Side-chain replacements in a nanobody against UPF0237 protein UC3_00833

The target is UC3_00833, a small bacterial protein of the UPF0237 family. The site is a stretch of β-sheet that mixes small polar side chains with hydrophobic ones, together with neighbouring helices, a loop and the C-terminal tail.

Target sequence: MRGILTVVGKDKVGIIAGVSQELAALNLNILDVSQTIMDNYFTMMMVLSLEKSTVSFEEIREKLNVLGQSLGVTIHIQNEEIFNTMHKL

Starting nanobody (VHH): QLQLVESGGGLVQPGGSLRLSCAASGFTGKVFFMAWVRQPHGKGLEYIATIFISDGGTYYSDSVKGRFTISRDNAKNTLYLQMNSLKPEDTAMYYCARLDYSGGGAHLYKGQGTQVTVSS

Folding the sequences together gives this model.
């Protein structure tokens, strides 16, 4: 099972380090990274392996949401399969 | 031709409300999120509201949380921003932004904007 992690916020030096530390603590492996920038804001998307996670997806989502509040950025995780099978605006 | 077209801006008194719309057309990629960003005159952009399309997750900046609501209508391919309890500091150009994700990576699009002015 794979997830898509999205980080949106102002460019700050410690954001990537903080996110990577939390992913390691949750035993989540990064499979791919993509980034785009608008002015002084960035959006980073990571494809994660959730197969070796020690906790539920809902707990992962909550811990990452708390981390986002702590870092002053938006952090969102979604199931990749749901994204791939649904939708256009 | 890919377009994001904002509308619904205008002049409003403090405490008033406005509803912004963003019509999206011509997009063929999978939409990942949509957002409203604003730019006060002579200042940088501020992301104020974001909606993730597949699961409906929403995020708001502290400056608008509790006052603004982002939503969308899938049938009309339209994004909305309901703005209540408007303050003079909400005066800005408001832009609709869209992030698509595909095999070629992430692509971020921004419209031309609609002006919101909050003044007595």
């Amino acid at each position: 099972m794979r997830g898509i992690l999205t980080v949106v916020g102002k460019d700050k030096v410690g954001i990537i380090a903080g996110v990577s530390q939390e992913l390691a603590a949750l035993n989540l492996n990064i499979l791919d990274v993509s980034q785009t920038i608008m002015d002084n804001y960035f959006t980073m998307m990571m494809v994660l392996s959730l197969e070796k996670s020690t906790v539920s997806f809902e707990e992962i989502r909550e811990k990452l949401n708390v981390l986002g509040q702590s870092l002053g950025v938006t952090i969102h995780i979604q199931n990749e399969e749901i994204f791939n099978t649904m939708h256009k605006l | 031709q890919l377009q994001l077209v904002e509308s619904g801006g205008g002049l409003v008194q403090p405490g008033g409300s406005l509803r912004l719309s963003c019509a999206a057309s011509g997009f063929t990629g999978k939409v990942f999120f949509m957002a409203w960003v604003r730019q006060p005159h002579g200042k940088g952009l501020e992301y104020i509201a974001t909606i993730f399309i597949s699961d409906g997750g929403t995020y708001y900046s502290d400056s608008v949380k509790g006052r603004f609501t982002i939503s969308r209508d899938n049938a009309k391919n339209t994004l909305y921003l309901q703005m209540n309890s408007l303050k003079p500091e909400d005066t800005a150009m408001y832009y609709c932004a869209r992030l698509d994700y595909s095999g070629g990576g992430a692509h971020l699009y921004k419209g031309q904007g609609t002006q919101v002015t909050v003044s007595s």

All structures and outcomes here are computed, and a verdict on binding reflects how good the modelled interface looks, with no experiment behind it. Each variant is compared with the template, meaning the best design so far. Residues are numbered sequentially along each chain, not by an antibody scheme.

1. What does Y59S, just past the nanobody's CDR2 loop, do to the starting design? It makes binding less likely, by the model. Tyr59 lies against target Thr74 and His76 and hydrogen-bonds to His76 and the Ile75 backbone. The serine variant cannot be placed reliably on the target. Serine keeps a hydroxyl, but probably holds it too far from that strand and has no ring to cover the surface.

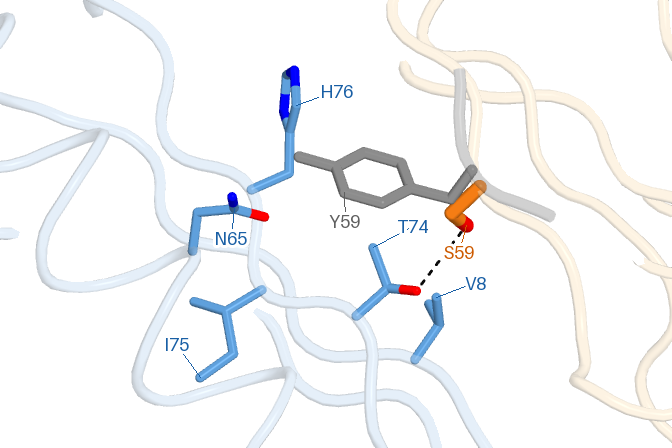
Y59S, with the old side chain in gray, the new one in orange, and target Val8, Asn65, Thr74, Ile75 and His76 in blue. In every panel, a dashed line is a polar contact in that particular model; the text counts only contacts that most of the models share.

2. How does I53Q, in CDR2, fare? The model rates it less likely to bind. Ile53 rests against target His87, whereas the glutamine variant has no dependable pose. A flexible amide may be a poor substitute for a branched hydrocarbon, either against the histidine ring or in supporting the nanobody's own loop.

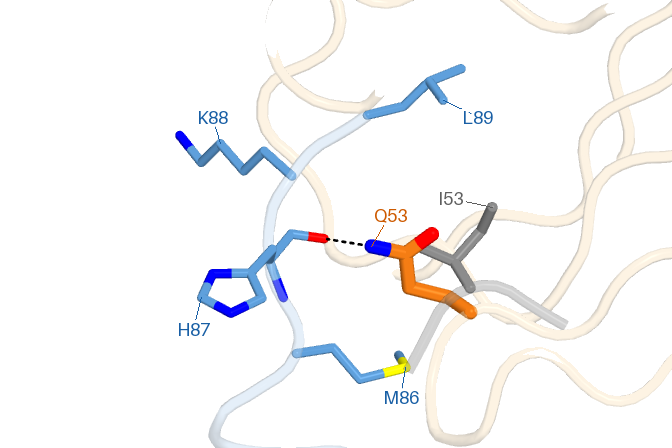
I53Q beside target Met86, His87, Lys88 and Leu89.

3. What follows from K30I in CDR1? Predicted binding becomes far less likely. Lys30 lies along target Phe83 and Asn84 and hydrogen-bonds to the Asn84 backbone. With isoleucine, the arrangement of the complex is uncertain. Lysine offers a long hydrocarbon stem ending in a charged hydrogen-bond donor, and isoleucine has neither that reach nor that tip.

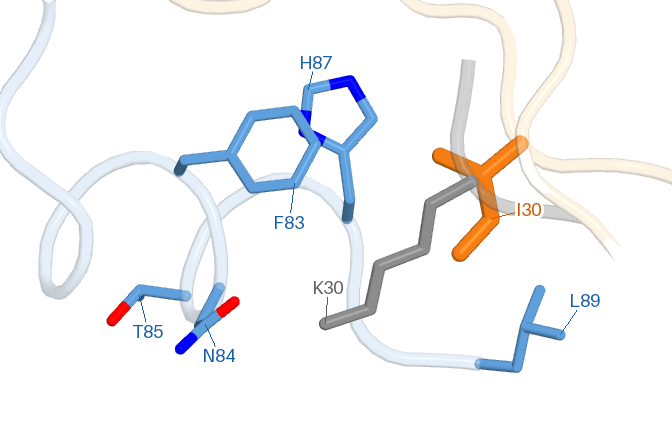
K30I with target Phe83, Asn84, Thr85, His87 and Leu89.

4. And what of K30L? This variant is also far less likely to bind than the template, by the model. No trustworthy pose emerges to show what replaces the lysine's contacts with target Phe83 and Asn84. Leucine branches farther from the backbone than isoleucine does, so their shared result suggests that losing lysine matters more than where the branch falls.

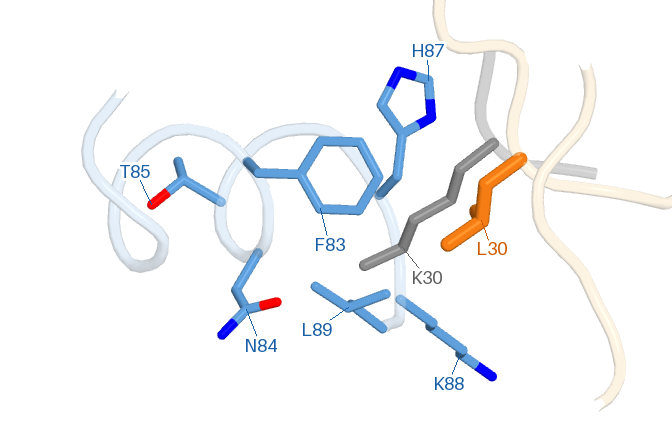
K30L near target Phe83, Asn84, His87 and Leu89.

5. Where does V31L, at the next CDR1 position, leave the design? It is less likely to bind, according to the model. Val31 touches target Leu89, and its backbone hydrogen-bonds to target His87. Leucine could in principle keep a backbone bond, but its extra bulk may disturb how the loop meets the target's tail. The variant's placement is too doubtful to confirm this.

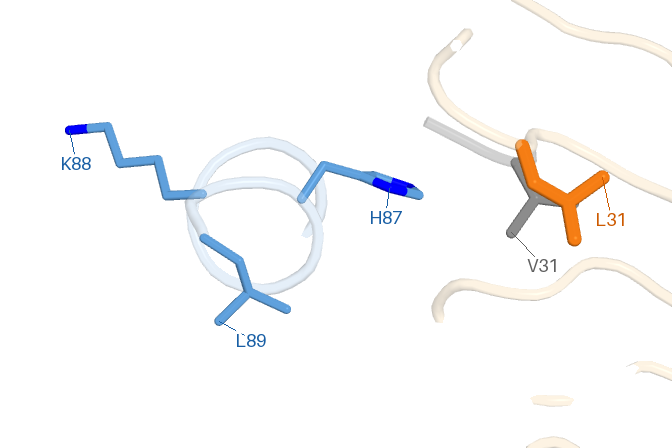
V31L alongside target His87, Lys88 and Leu89.

6. How does the model judge F33L, also in CDR1? It finds binding less likely. Phe33 covers Thr6, Val8 and Thr43 on the target's sheet, and the leucine variant does not settle into a reliable pose. These short target side chains plausibly form a shallow platform that a broad ring covers better than leucine can.

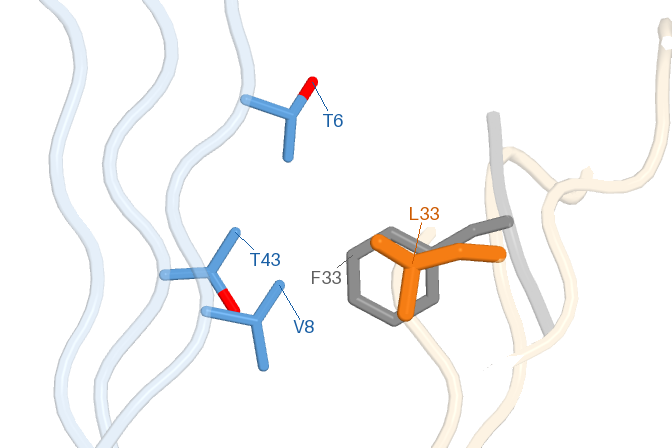
F33L with target Thr6, Val8 and Thr43.

7. Returning to position 59, what does Y59N do? It makes the design much less likely to bind in the model. No clear pose shows a substitute for tyrosine's contacts with target Thr74, Ile75 and His76. Asparagine, like serine, can form hydrogen bonds, so polarity alone appears insufficient without the ring's length and surface. The contacts do not explain why asparagine suffers more.

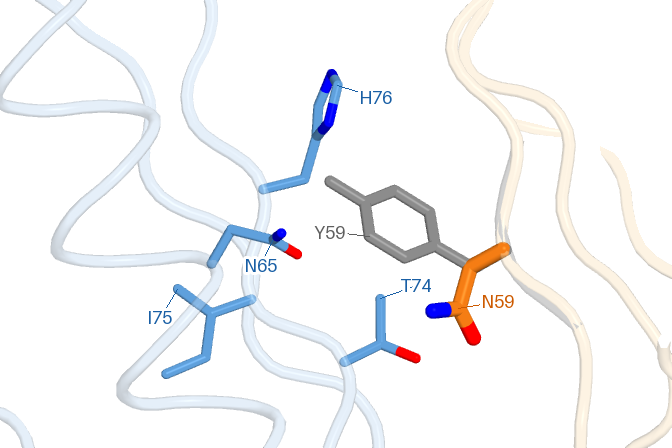
Y59N, laid onto the template's pose, with target Asn65, Thr74, Ile75 and His76.

8. What comes of exchanging one ring for another in CDR2, with F52H? The computed likelihood of binding falls sharply. Phe52 sits against target Thr6, His76 and Gln78, while the histidine variant's position is unresolved. Those target residues are polar, but they also present carbon surfaces and flat groups, which may suit a larger, nonpolar ring.

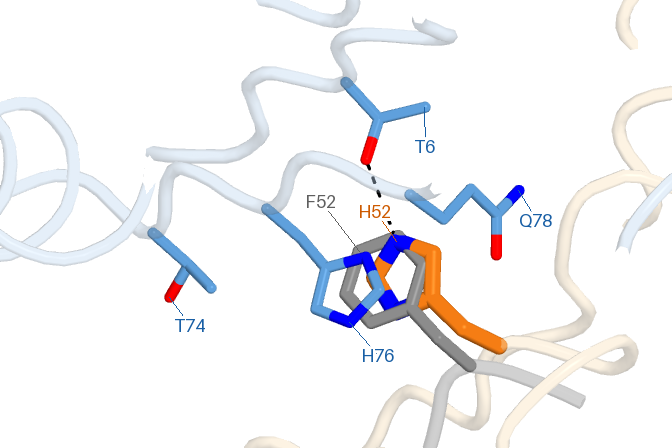
F52H among target Thr6, Thr74, His76 and Gln78.

9. What about F52S at the same position? By the model, it too is far less likely to bind. Serine removes the ring that meets target Thr6, His76 and Gln78, and again the complex cannot be modelled with confidence. Both replacements are smaller and more polar than phenylalanine, so they suggest a need for nonpolar bulk without separating size from polarity.

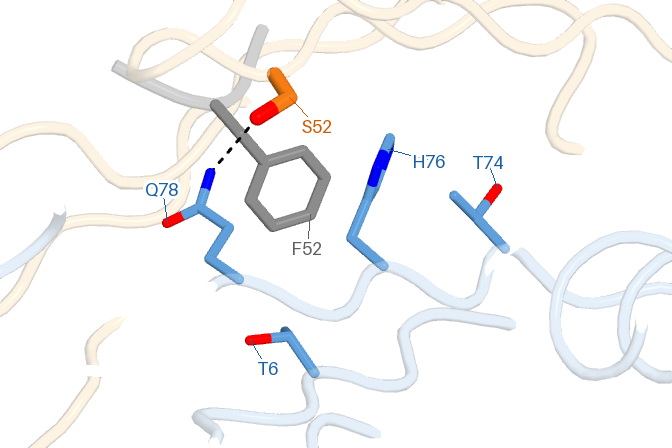
F52S with target Thr6, Thr74, His76 and Gln78.

10. How does F32L, in CDR1, compare? It is more likely to bind, by the model, and becomes the template. Phe32 contacts target Ile4, Thr6, Met45, Gln78 and Phe83, and here leucine retains Thr6, Met45 and Phe83. The contacts alone do not explain the gain. A smaller hydrophobic side chain may fit more easily between the sheet and the helix bearing Phe83.

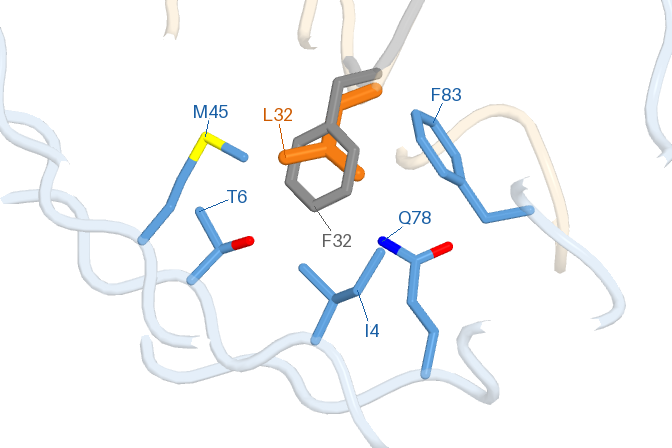
F32L among target Ile4, Thr6, Met45, Gln78 and Phe83.

11. With Leu32 carried forward, what does G29L in CDR1 do? The model considers this variant less likely to bind. Neither glycine nor leucine makes steady contact with the target. Nearby, nanobody Lys30 trades its hydrogen bond to the backbone of target Asn84 for one to the side chain, and nanobody Leu32 loses target Thr6. The backbone of nanobody Ala106 gains a bond to target Ser34. The penalty seems indirect, perhaps arising from loop shape.

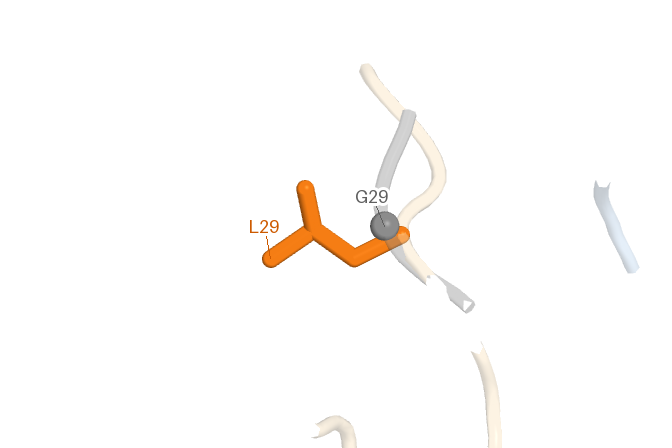
G29L, with no target residue close enough to be drawn.

12. What is the effect of S54L in CDR2? Binding is predicted to be less likely. Ser54 hydrogen-bonds to target Gln78 and touches Ile82, while leucine lies against target Gln78, Phe83 and Met86 without that bond. Nanobody Phe52 and Ala106 gain contacts, but nanobody Met34 and Asn77 lose target Leu89. The added hydrophobic contact apparently does not repay the loss of a small polar residue.

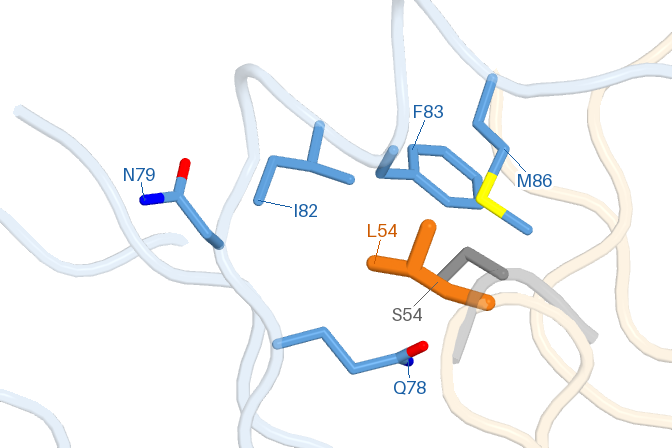
S54L beside target Gln78, Asn79, Ile82, Phe83 and Met86.

13. How does A106I, in CDR3, turn out? The model makes it more likely to bind, and it joins Leu32 in the template. Alanine only grazes target Ser34 and Met45, whereas isoleucine settles against Ser34, Gln35, Thr36 and Met45, probably filling spare room over the sheet. Elsewhere, nanobody Lys30 gains a hydrogen bond to target Asn84, nanobody Phe52 reaches target Thr74, and nanobody Leu32 loses target Thr6.

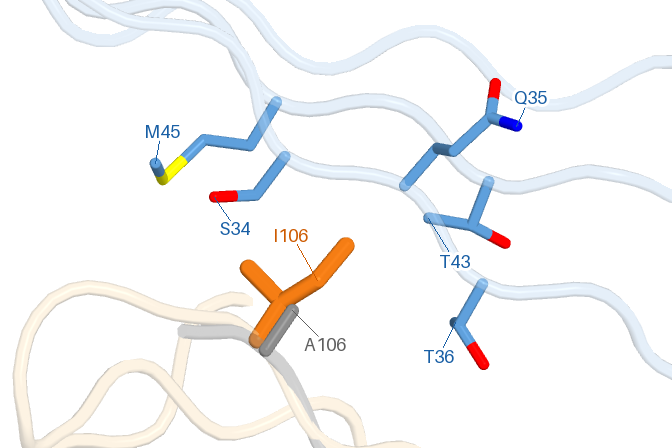
A106I with target Ser34, Gln35, Thr36, Thr43 and Met45.

14. What does S54N do on this template? It leaves the design about as likely to bind, by the model, and serine stays. Ser54 here bonds to target Gln78 and touches Phe83. Asparagine instead bonds to the backbone of target Phe83 and rests against Ile82 and Phe83. Nanobody Arg98 gains a bond to the backbone of target Leu89, while nanobody Phe52 loses target Thr74. Set beside S54L, this suggests that a hydrogen bond is useful here, though its partner can vary.

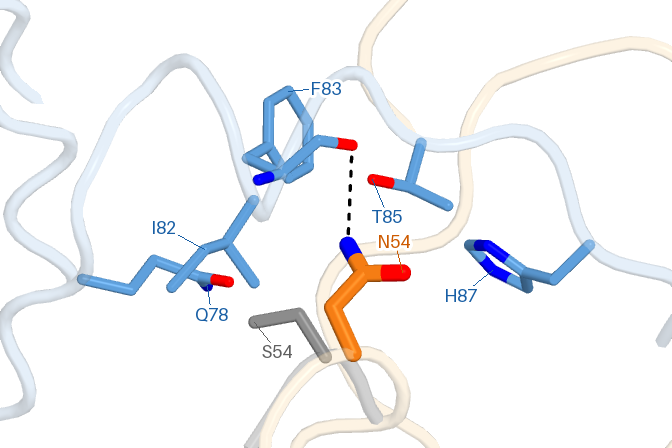
S54N near target Gln78, Ile82, Phe83, Thr85 and His87.

15. Back in CDR1, what results from G29I? The predicted chance of binding is essentially unchanged, and the template keeps glycine. A faint contact with target Leu89 gives way to one with His87. Nanobody Lys30 and Val31 also engage target His87, while giving up contacts with Asn84 and Leu89. Glycine thus seems dispensable, but bulk brings no evident benefit. G29L uses a different template, so the two results do not isolate an effect of branching.

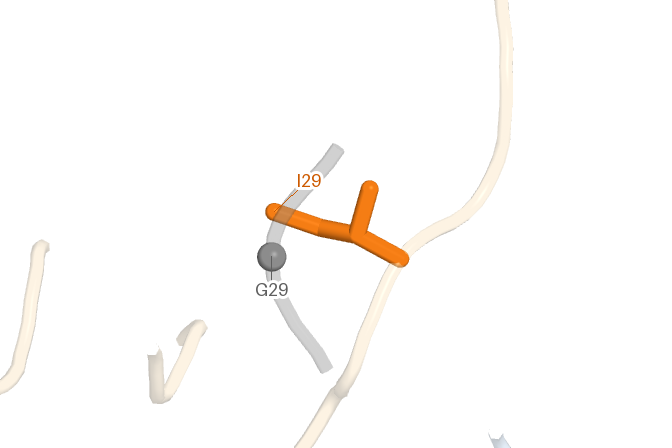
G29I, with no target residue near enough to appear.

16. How does the design respond to L32W? It becomes less likely to bind, by the model. Leu32 in this template touches only target Phe83. Tryptophan reaches target Thr6, Thr43, Met44, Met45 and Phe83 and hydrogen-bonds to Thr6. However, nanobody Val31, Ser54 and Ile106 lose target Leu89, Phe83 and Met45, respectively. As with phenylalanine, a large ring here touches more yet fares worse than leucine, possibly because it crowds the interface.

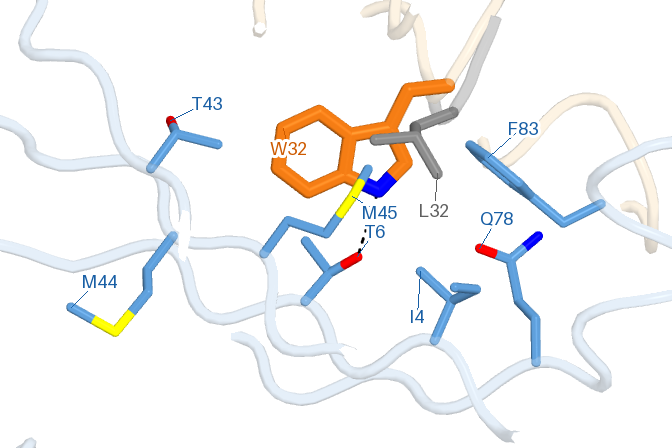
L32W among target Ile4, Thr6, Thr43, Met44, Met45, Gln78 and Phe83.

17. What happens with Y101L in CDR3? Modelled binding becomes more likely, and the replacement is carried forward. Tyr101 touches target Met45 and Phe83, and leucine keeps only Phe83. Nanobody Tyr59 gains a hydrogen bond to target Asn65, while nanobody Val31 and Leu108 lose target Leu89 and Thr36, respectively. A compact side chain may let the nanobody seat more comfortably, though the contacts do not settle the cause.

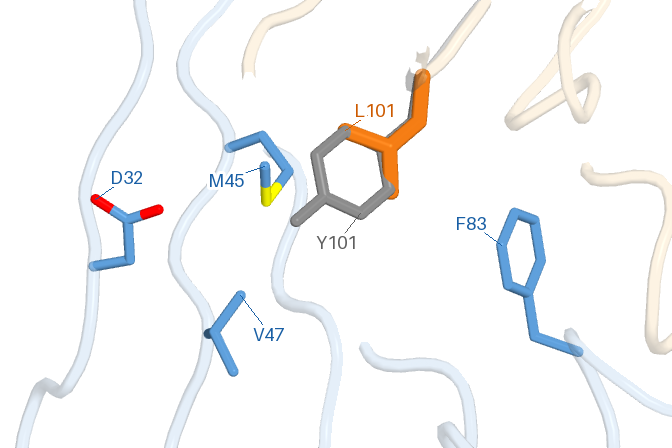
Y101L beside target Asp32, Met45, Val47 and Phe83.

18. Where does D55Q, in CDR2, stand against the template? It is far less likely to bind in the model's estimate. Asp55 forms a salt bridge with target Arg61 and both touches and hydrogen-bonds to His76. Glutamine merely rests against target Gln78, and the nanobody shifts position. Its Phe52 loses target Gln78, and its Tyr59 loses the bond to target Asn65. The short, negatively charged side chain probably helps hold this whole region in register.

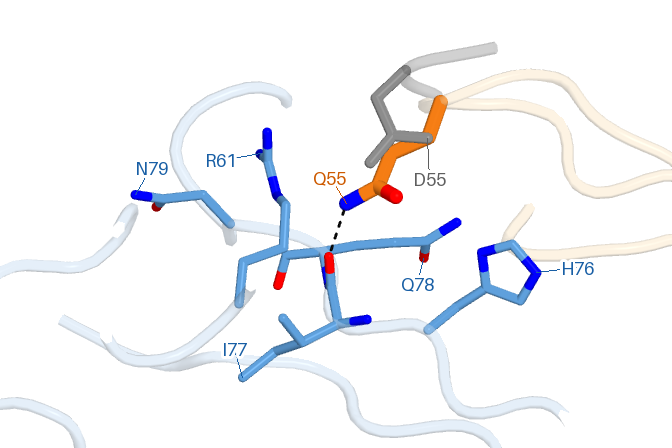
D55Q with target Arg61, His76, Ile77, Gln78 and Asn79.

19. What does an aromatic replacement in CDR1, K30Y, bring? The model finds binding much less likely. Lys30 now lies against target Phe83 and His87 and hydrogen-bonds to Asn84, whereas tyrosine touches only Leu89. Again, nanobody Phe52 loses target Gln78 and nanobody Tyr59 loses its bond to target Asn65. Together with K30I and K30L, this points to a need for lysine's flexible reach, its charged tip, or both.

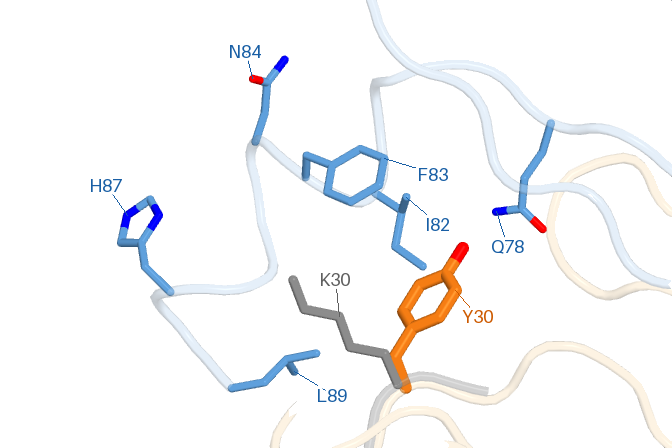
K30Y near target Gln78, Ile82, Phe83, Asn84, His87 and Leu89.

The best design is variant 17, which carries F32L/Y101L/A106I. By the model it is far more likely to bind than the starting nanobody, and its interface is predicted with confidence.

Its sequence: QLQLVESGGGLVQPGGSLRLSCAASGFTGKVLFMAWVRQPHGKGLEYIATIFISDGGTYYSDSVKGRFTISRDNAKNTLYLQMNSLKPEDTAMYYCARLDLSGGGIHLYKGQGTQVTVSS

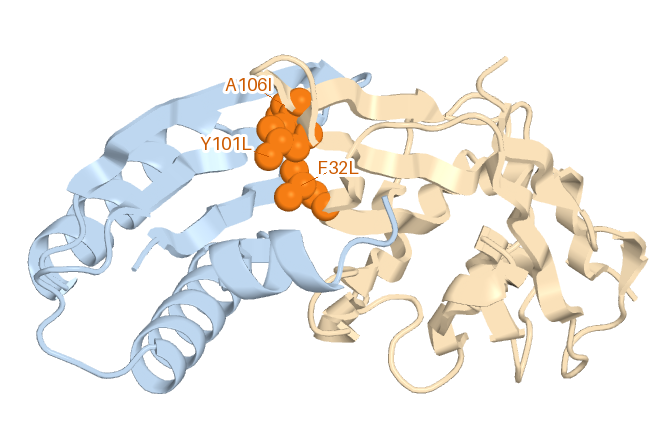
The whole final complex, with the target in pale blue, the nanobody in pale orange, and the side chains of F32L/Y101L/A106I as orange spheres.

Against this target, the predictions favor aromatic rings over the sheet: nanobody Phe33 on target Thr6, Val8 and Thr43, and nanobody Phe52 and Tyr59 around target Thr74 and His76. They also favor well-placed polar groups. Nanobody Tyr59 bonds to target Asn65, His76 and the Ile75 backbone, nanobody Asp55 pairs with target Arg61, and nanobody Lys30 reaches target Asn84. Position 54 of the nanobody suits a small hydrogen-bonding residue, either serine or asparagine.

Hydrophobic side chains do best when sized to their space, with leucines at nanobody positions 32 and 101 against target Phe83, and isoleucine at 106 over target Ser34 to Thr36 and Met45. Nanobody Val37, Leu45, Tyr47, Leu108 and Lys110 surround target Met38, although no variant tests them.

In the nanobody, the predictions disfavor large rings at 32 and 101, smaller side chains at 33, 52 and 59, and neutral replacements for Lys30 or Asp55. They also weigh against leucine at 29, 31 or 54 and glutamine at 53. A side chain that touches more of the target is not necessarily preferred, so each is best judged along with what happens to its neighbours.